The binder covers the edge of a β-sheet on AfaD, a protein from Gammaproteobacteria, along with the loops beside it. Its first two strands pair with a strand near the target's C-terminus, while a third strand and a helix reach the neighbouring surface.

Target sequence: MNGSIRKMMRVTCGMLLMVMSGVSQAAELHLESRGGSGTQLRDGAKVATGRIICREAHTGFHVWMNERQVDGRAERYVVQSKDGRHELRVRTGGDGWSPVKGEGGKGVSRPGQEEQVFFDVMADGNQDIAPGEYRFSVGGACVVPQE

Starting binder: QRRPGFPARLVLRADPDGSLHPLYRFVRPPAPDEATYQAARERVIAEFREAVRRPGTAVIVPADPDPSEADRERYEAFLDELEAIAEEEERRRQ

In silico complex, binder last:
């Protein structure tokens, strides 16, 4: 059996703290990989899936990536490998998300009052994945009523 | 009006066969008050350095304050520092 043993290391910092912090309207974000095999990504293949959580009253969600944005396309980005030699084109969104409109629009938005919703980071077009390390940085915000 | 949170960062490695594996998944920053922040930062760095010596996913679970813009910027700088540490450790293994 030919295997690289890949150990998942868990770092537990003391006891798991039950965070009972004060009320906050700030978004919580989680991002997890969607594994795959083969050297090709088909258009729309999920590279990662994220969650945005808004625990206070809100009217919607806003998600963007902190990567180089494709001109004129709020939802599309170019992720460079860390050595700078390769690029991976992605888009964020999925069902229920719409690109933010207007000059300088960034990311995608989704109306709603759910406590949490999912979003995807997907391949934008058929492309080959070159070996390397790819960093995905995602930001997000809860949309709240304006006073 | 928008209430932004801390960013999420994921680093994936693509192997020559095209498979994608998570290397690092970064979570919330250390505690925000200045005196506590420095001690928490040093502790998190030490724990992270130990974790990256055994490749895999590292999870850091800090305190959960409502972030200001300055807090988010400090967090991004901290993540850059952790990635530099991981790169240094990888070079040592070669």
């Amino acid at each position: 059996m030919n295997g690289s043993i890949r150990k998942m290391m868990r770092v537990t910092c003391g006891m798991l703290l039950m965070v009972m912090s004060g009320v906050s309207q700030a978004a919580e974000l989680h991002l997890e990989s969607r594994g795959g095999s083969g050297t090709q990504l088909r258009d729309g293949a999920k590279v990662a899936t994220g969650r945005i959580i808004c625990r206070e009253a809100h009217t919607g969600f806003h998600v963007w990536m902190n990567e180089r944005q494709v001109d004129g396309r709020a939802e599309r980005y170019v992720v460079q490998s860390k050595d700078g030699r390769h690029e991976l084109r992605v888009r964020t969104g999925g069902d229920g998300w719409s690109p933010v409109k207007g000059e300088g629009g960034k990311g995608v938005s989704r109306p709603g009052q759910e406590e949490q919703v999912f979003f995807d980071v997907m391949a934008d077009g058929n492309q080959d994945i070159a070996p390397g390390e790819y960093r995905f940085s995602v930001g997000g915000a809860c949309v709240v009523p304006q006073e | 009006q928008r209430r932004p949170g801390f960013p999420a960062r994921l680093v994936l490695r693509a192997d020559p066969d095209g498979s994608l594996h998570p290397l690092y998944r970064f979570v919330r920053p250390p505690a925000p008050d200045e005196a506590t922040y420095q001690a928490a930062r040093e502790r998190v760095i030490a724990e992270f350095r130990e974790a990256v010596r055994r490749p895999g996913t590292a999870v850091i679970v800090p305190a959960d304050p409502d972030p200001s813009e300055a807090d988010r910027e400090r967090y991004e700088a901290f993540l850059d520092e952790l990635e530099a540490i991981a790169e240094e450790e990888e070079r040592r293994r070669q």

All structures and binding outcomes here come from computer prediction, not from experiments. Each trial makes replacements in the current lead, the best binder so far, and is judged against it.

## Trial 1: positions 10 and 67

What happens on changing leucine 10 to glutamate and proline 67 to phenylalanine? The pair is predicted to be damaging. Binder Leu10 rests against target Leu31, Glu32 and Ser33 and pairs its backbone with target Phe136, while binder Pro67 grazes target Ala26. The variant cannot be placed reliably, so its contacts are unknown, and the starting design stays.

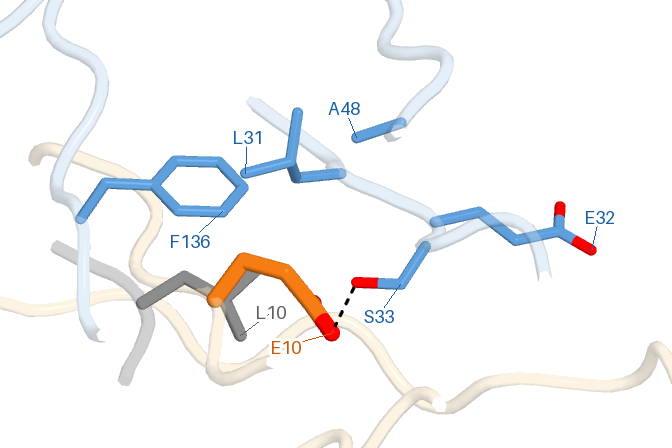
Leucine 10 to glutamate, with the old side chain gray, the new one orange, and target Leu31, Glu32, Ser33 and Phe136 blue. Each close-up shows one of several predicted models, with close polar atoms joined by dashes; some don't hold up in repeat predictions, and the text doesn't count them.

## Trial 2: position 10

How does leucine 10 to glutamate fare alone? This variant is also less likely to bind, by the model, and is dropped. Again no dependable pose emerges. Putting a charge in place of leucine's hydrophobic packing may unsettle the strand, at least in this version of the binder.

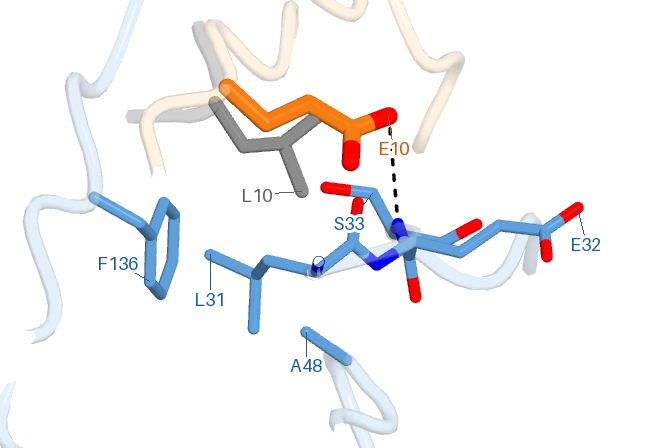
Leucine 10 to glutamate beside target Leu31, Glu32, Ser33 and Phe136.

## Trial 3: position 60

Does changing isoleucine 60 to phenylalanine matter? It is predicted to be tolerated, with no gain, and is not kept. Neither side chain, in the binder's fourth strand, holds a contact with the target. Elsewhere, binder Ala14 meets target Pro131 and binder Arg25 forms a salt bridge with target Glu32, to no evident benefit.

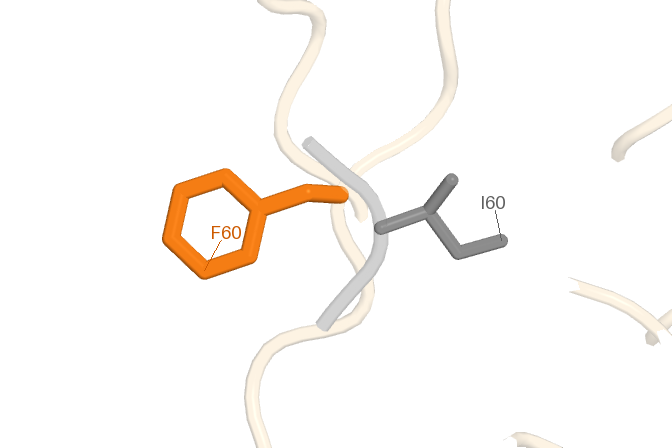
Isoleucine 60 to phenylalanine, with no target residue near enough to draw.

## Trial 4: position 9

What about arginine 9 to glutamine? The replacement is predicted to be harmful and is discarded. Binder Arg9 lies against target Arg135, so removing its charge might seem to relieve repulsion, yet the glutamine variant has no trustworthy pose. Arginine's packing may be worth more than its charge costs.

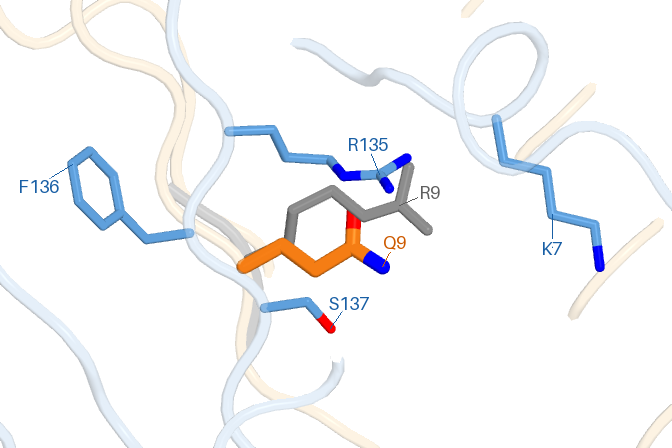
Arginine 9 to glutamine near target Arg135, Phe136 and Ser137.

## Trial 5: positions 10 and 64

What if leucine 10 to glutamate comes with aspartate 64 to proline? Together they are predicted to be advantageous, and this becomes the current lead. Binder Glu10 keeps leucine's contacts and adds hydrogen bonds to target Ser33 and the backbone of target Glu32 and Ser33, which a hydrocarbon side chain cannot make.

Binder position 64 sits in a loop without lasting target contact, yet proline there is the only difference from trial 2. It may stiffen the loop in a way that lets the glutamate settle.

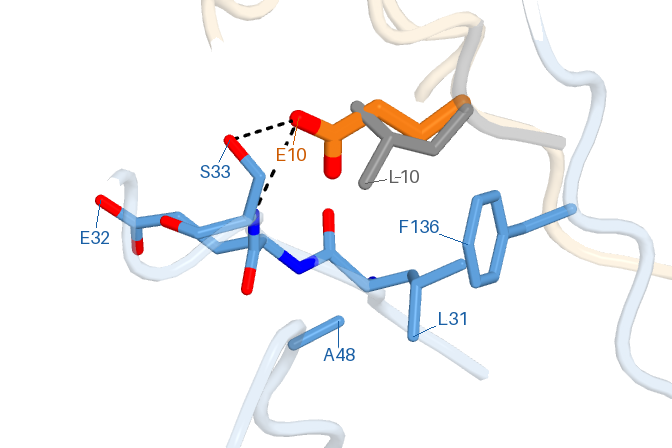
Leucine 10 to glutamate among target Leu31, Glu32, Ser33 and Phe136.

## Trial 6: position 53

Does arginine 53 to glycine make a difference? By the model, the binder is more likely to bind, and the glycine is carried forward. This loop position has no stable hold on the target before or after. Binder Asp66 gains packing against target Ser24 while binder Val11 and Ala14 lose some of theirs, which leaves the result unexplained.

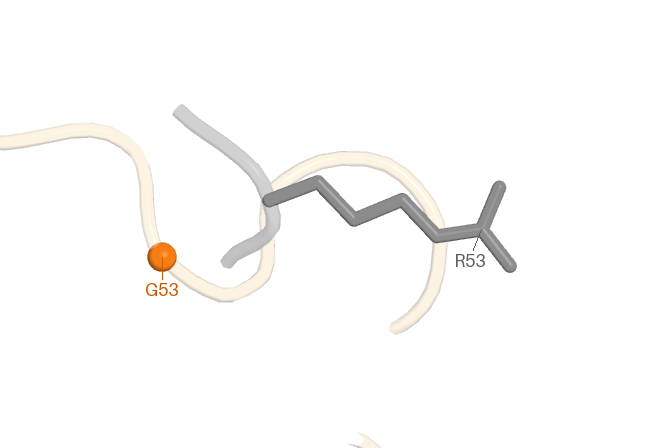
Arginine 53 to glycine, with the old binder laid onto the new pose and no target residue close enough to show.

## Trial 7: positions 28 and 29

What follows from arginine 28 to alanine with proline 29 to leucine? The pair is predicted to be very helpful and joins the current lead. Neither position, in the binder's third strand, engages the target steadily. Binder Arg25 now leans on target Glu32, and binder Asp66 releases target Ser24 and Gln25. Removing proline restores a backbone NH and might regularize the strand, but neither replacement can be credited separately.

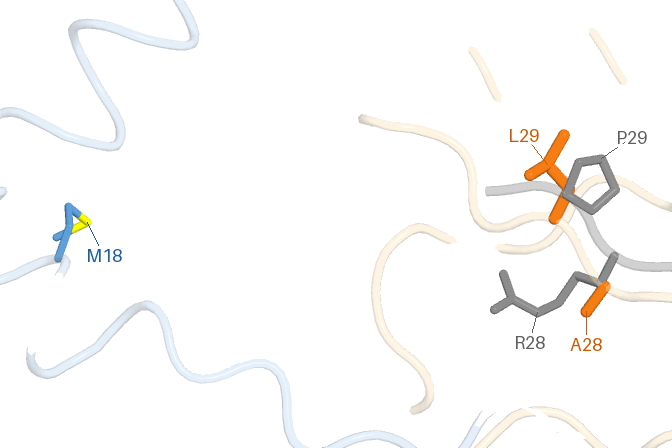
Arginine 28 to alanine and proline 29 to leucine, with target Met18.

## Trial 8: position 33

How about aspartate 33 to serine? It is predicted to be harmless but no improvement, so aspartate stays. Neither residue in this binder loop has a regular partner on the target, and new packing between binder Ala14 and target Ile129 appears to add little.

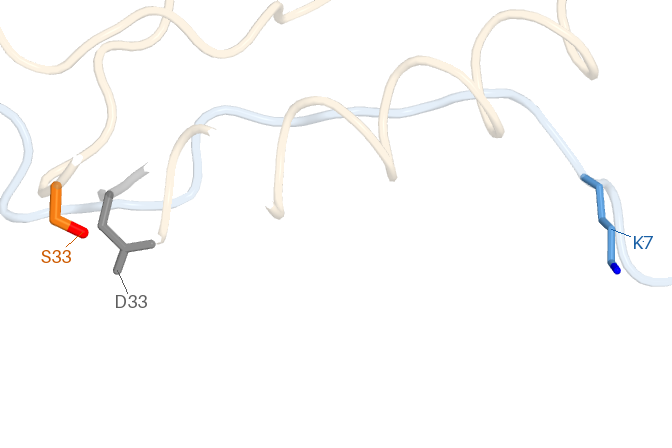
Aspartate 33 to serine, with target Lys7.

## Trial 9: positions 5 and 67

What comes of glycine 5 to serine plus proline 67 to phenylalanine? The combination is predicted to be severely damaging and is set aside. Binder Ser5 adds packing against target Ala27 and Leu29 and a hydrogen bond to the backbone of target Gly140, while binder Phe67 reaches target Ser24. However, binder Arg3 loses its backbone bond to target Ala27, and binder Pro4 leaves target Ala141. Local gains may be coming at the neighbours' expense.

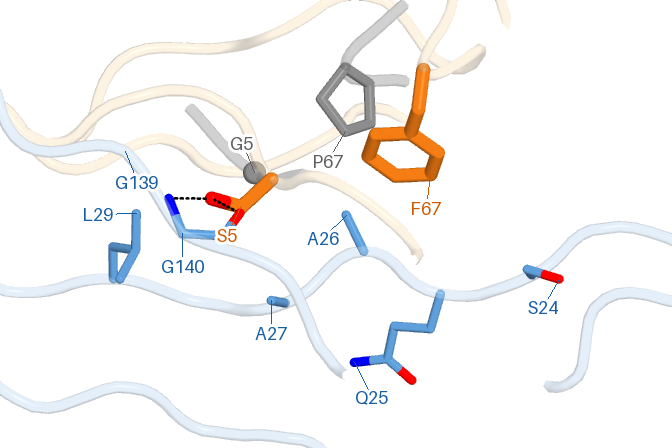
Glycine 5 to serine and proline 67 to phenylalanine near target Ser24, Ala26, Ala27, Leu29 and Gly140.

## Trial 10: positions 5 and 38

And glycine 5 to serine with glutamine 38 to glutamate? This design is less likely to bind, by the model, and the current lead stands. Binder position 38, in the first helix, makes no sustained target contact. Binder Ser5 again presses on target Ala27, and the same contacts of binder Arg3 and Pro4 disappear, suggesting that even a small side chain crowds this spot.

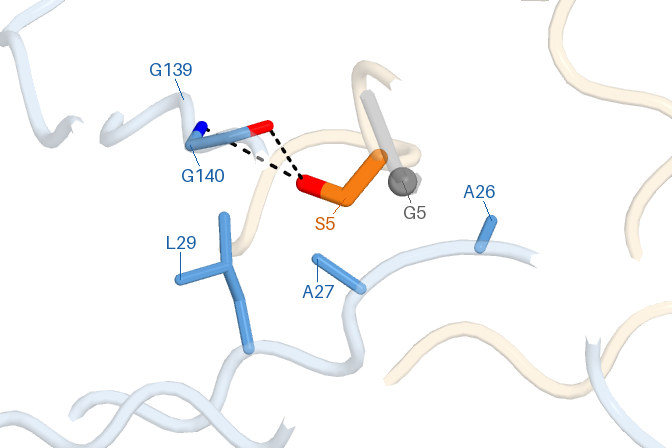
Glycine 5 to serine beside target Ala27, Leu29 and Gly140.

## Trial 11: positions 5 and 87

How does glycine 5 to serine do alongside glutamate 87 to aspartate? The pair is predicted to be very harmful and is not adopted. Binder Asp87 keeps the salt bridge to target Lys82 but sits near the like charge of target Glu133. Binder Arg3 and Pro4 lose their grip on target Ala27 and Ala141 once more, which implicates serine, though it is not tested alone.

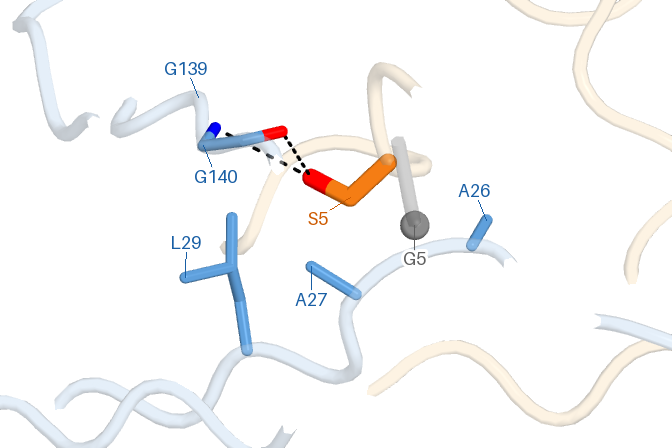
Glycine 5 to serine with target Ala27, Leu29, Gly139 and Gly140.

## Trial 12: positions 4 and 67

What do proline 4 to valine and proline 67 to phenylalanine do together? They are predicted to be tolerated, without displacing the current lead. Binder Val4 retains target Ala141 and reaches target Trp64, and binder Phe67 rests on target Ala26 as proline does. These nonpolar replacements seem to preserve the local packing.

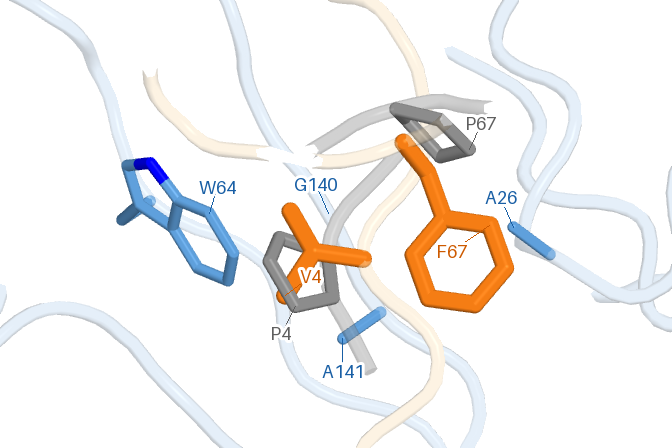
Proline 4 to valine and proline 67 to phenylalanine near target Ala26, Trp64 and Ala141, with the old binder laid onto the new pose.

## Trial 13: positions 3 and 13

What is the effect of arginine 3 to threonine with arginine 13 to histidine? By the model, this variant is far less likely to bind, so both arginines stay. Binder Arg3 hydrogen-bonds to target Gln25 and lies along target Val144. The shorter threonine loses both, though its backbone still pairs with target Cys142. Binder His13 only brushes target Glu133, where arginine packs, and the pose shifts. Either loss of reach could contribute.

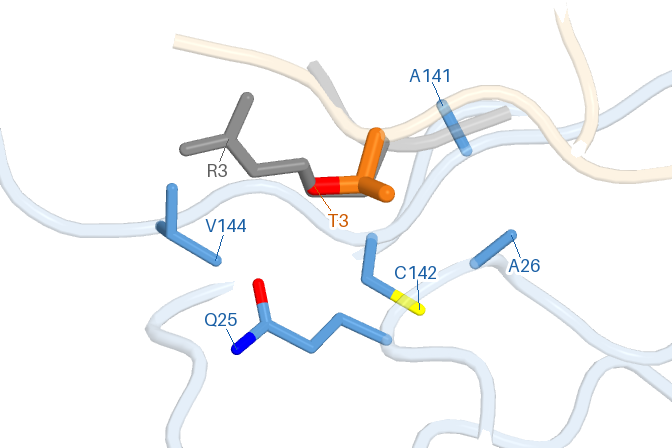
Arginine 3 to threonine among target Gln25, Ala26, Cys142 and Val144.

## Trial 14: positions 2 and 9

Where do arginine 2 to proline and arginine 9 to phenylalanine take the design? They are predicted to be strongly damaging and are discarded. Binder Pro2 lacks arginine's hydrogen bond and packing with target His62, and proline generally suits strands poorly. Binder Phe9 lies against target Arg135 and Ser137 without charge repulsion, but its own effect cannot be separated.

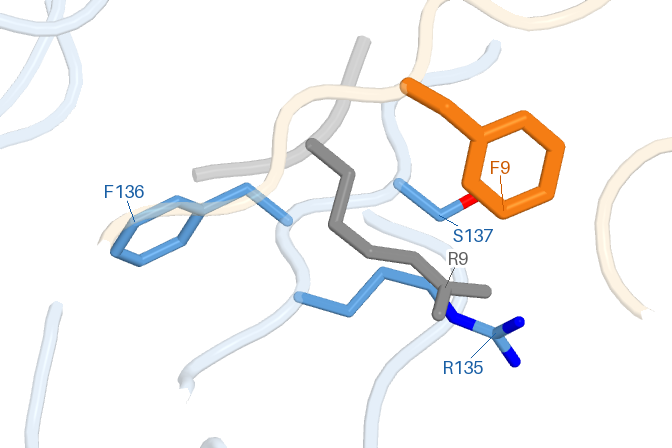
Arginine 9 to phenylalanine beside target Arg135, Phe136 and Ser137.

## Trial 15: positions 1 and 15

What about glutamine 1 to proline with aspartate 15 to serine? The pair is predicted to be harmless, but brings no advantage and is not kept. Binder Pro1 preserves the backbone bond to target Val144 and adds packing there and on target Pro145 and Gln146. Binder residue 15 merely skims target Pro131 either way, so little seems to be at stake.

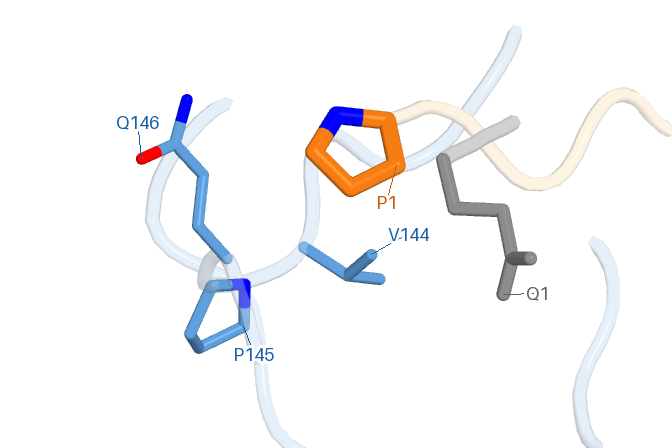
Glutamine 1 to proline near target Val144, Pro145 and Gln146.

## Trial 16: positions 3 and 19

How does the binder respond to arginine 3 to glutamate and serine 19 to tyrosine? The change is predicted to be highly harmful and is rejected. Binder Glu3 gives up arginine's contacts and hardly reaches target Ala26. Binder Tyr19 meets target Ser37, but the pose moves and binder Arg2 and Pro4 come off target Ala141. Together with trial 13, this suggests that binder Arg3 anchors the first strand.

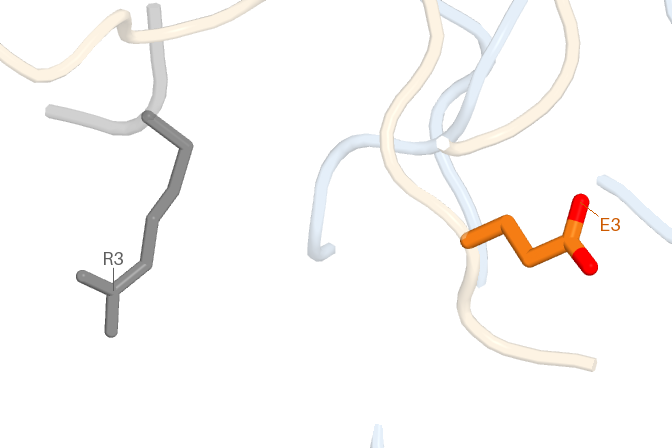
Arginine 3 to glutamate, with the old binder laid onto the new pose and no target residue within drawing range.

## What the predictions favor

The best design comes from trial 7 and is, by the model, far more likely to bind than the start. It carries leucine 10 to glutamate, arginine 28 to alanine, proline 29 to leucine, arginine 53 to glycine and aspartate 64 to proline.

Final binder: QRRPGFPAREVLRADPDGSLHPLYRFVALPAPDEATYQAARERVIAEFREAVGRPGTAVIVPAPPDPSEADRERYEAFLDELEAIAEEEERRRQ

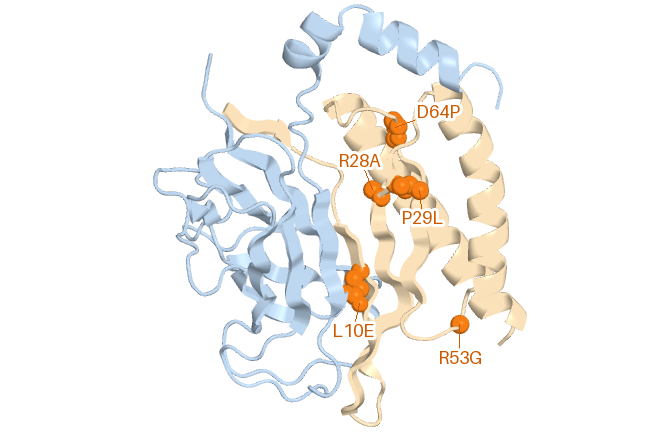
The final complex, with the target pale blue, the binder pale orange, and side chains that differ from the start as orange spheres.

The predictions favor a binder whose backbone, at positions 1, 3, 5, 8, 10, 12 and 14, pairs along the target from Val144 to Gly132. They favor long arginines at binder positions 2, 3 and 9, facing target His62, Gln25 and Arg135 respectively, with a small nonpolar residue at 4 and glycine at 5. Of these, only position 9 is tested alone. Hydrophobic binder Leu12 and Leu20 cover target Phe136 and Ile129, while acidic binder Glu83 and Glu87 meet the basic patch of target Lys82 and Arg135.

Binder Glu10 suits target Ser33 when binder Pro64 accompanies it, and the other predicted gains come from positions without steady target contact. The changes to avoid, by these predictions, are Glu10 on its own, glutamine at 9, and probably any crowding at 5 or shortening of the first strand's arginines.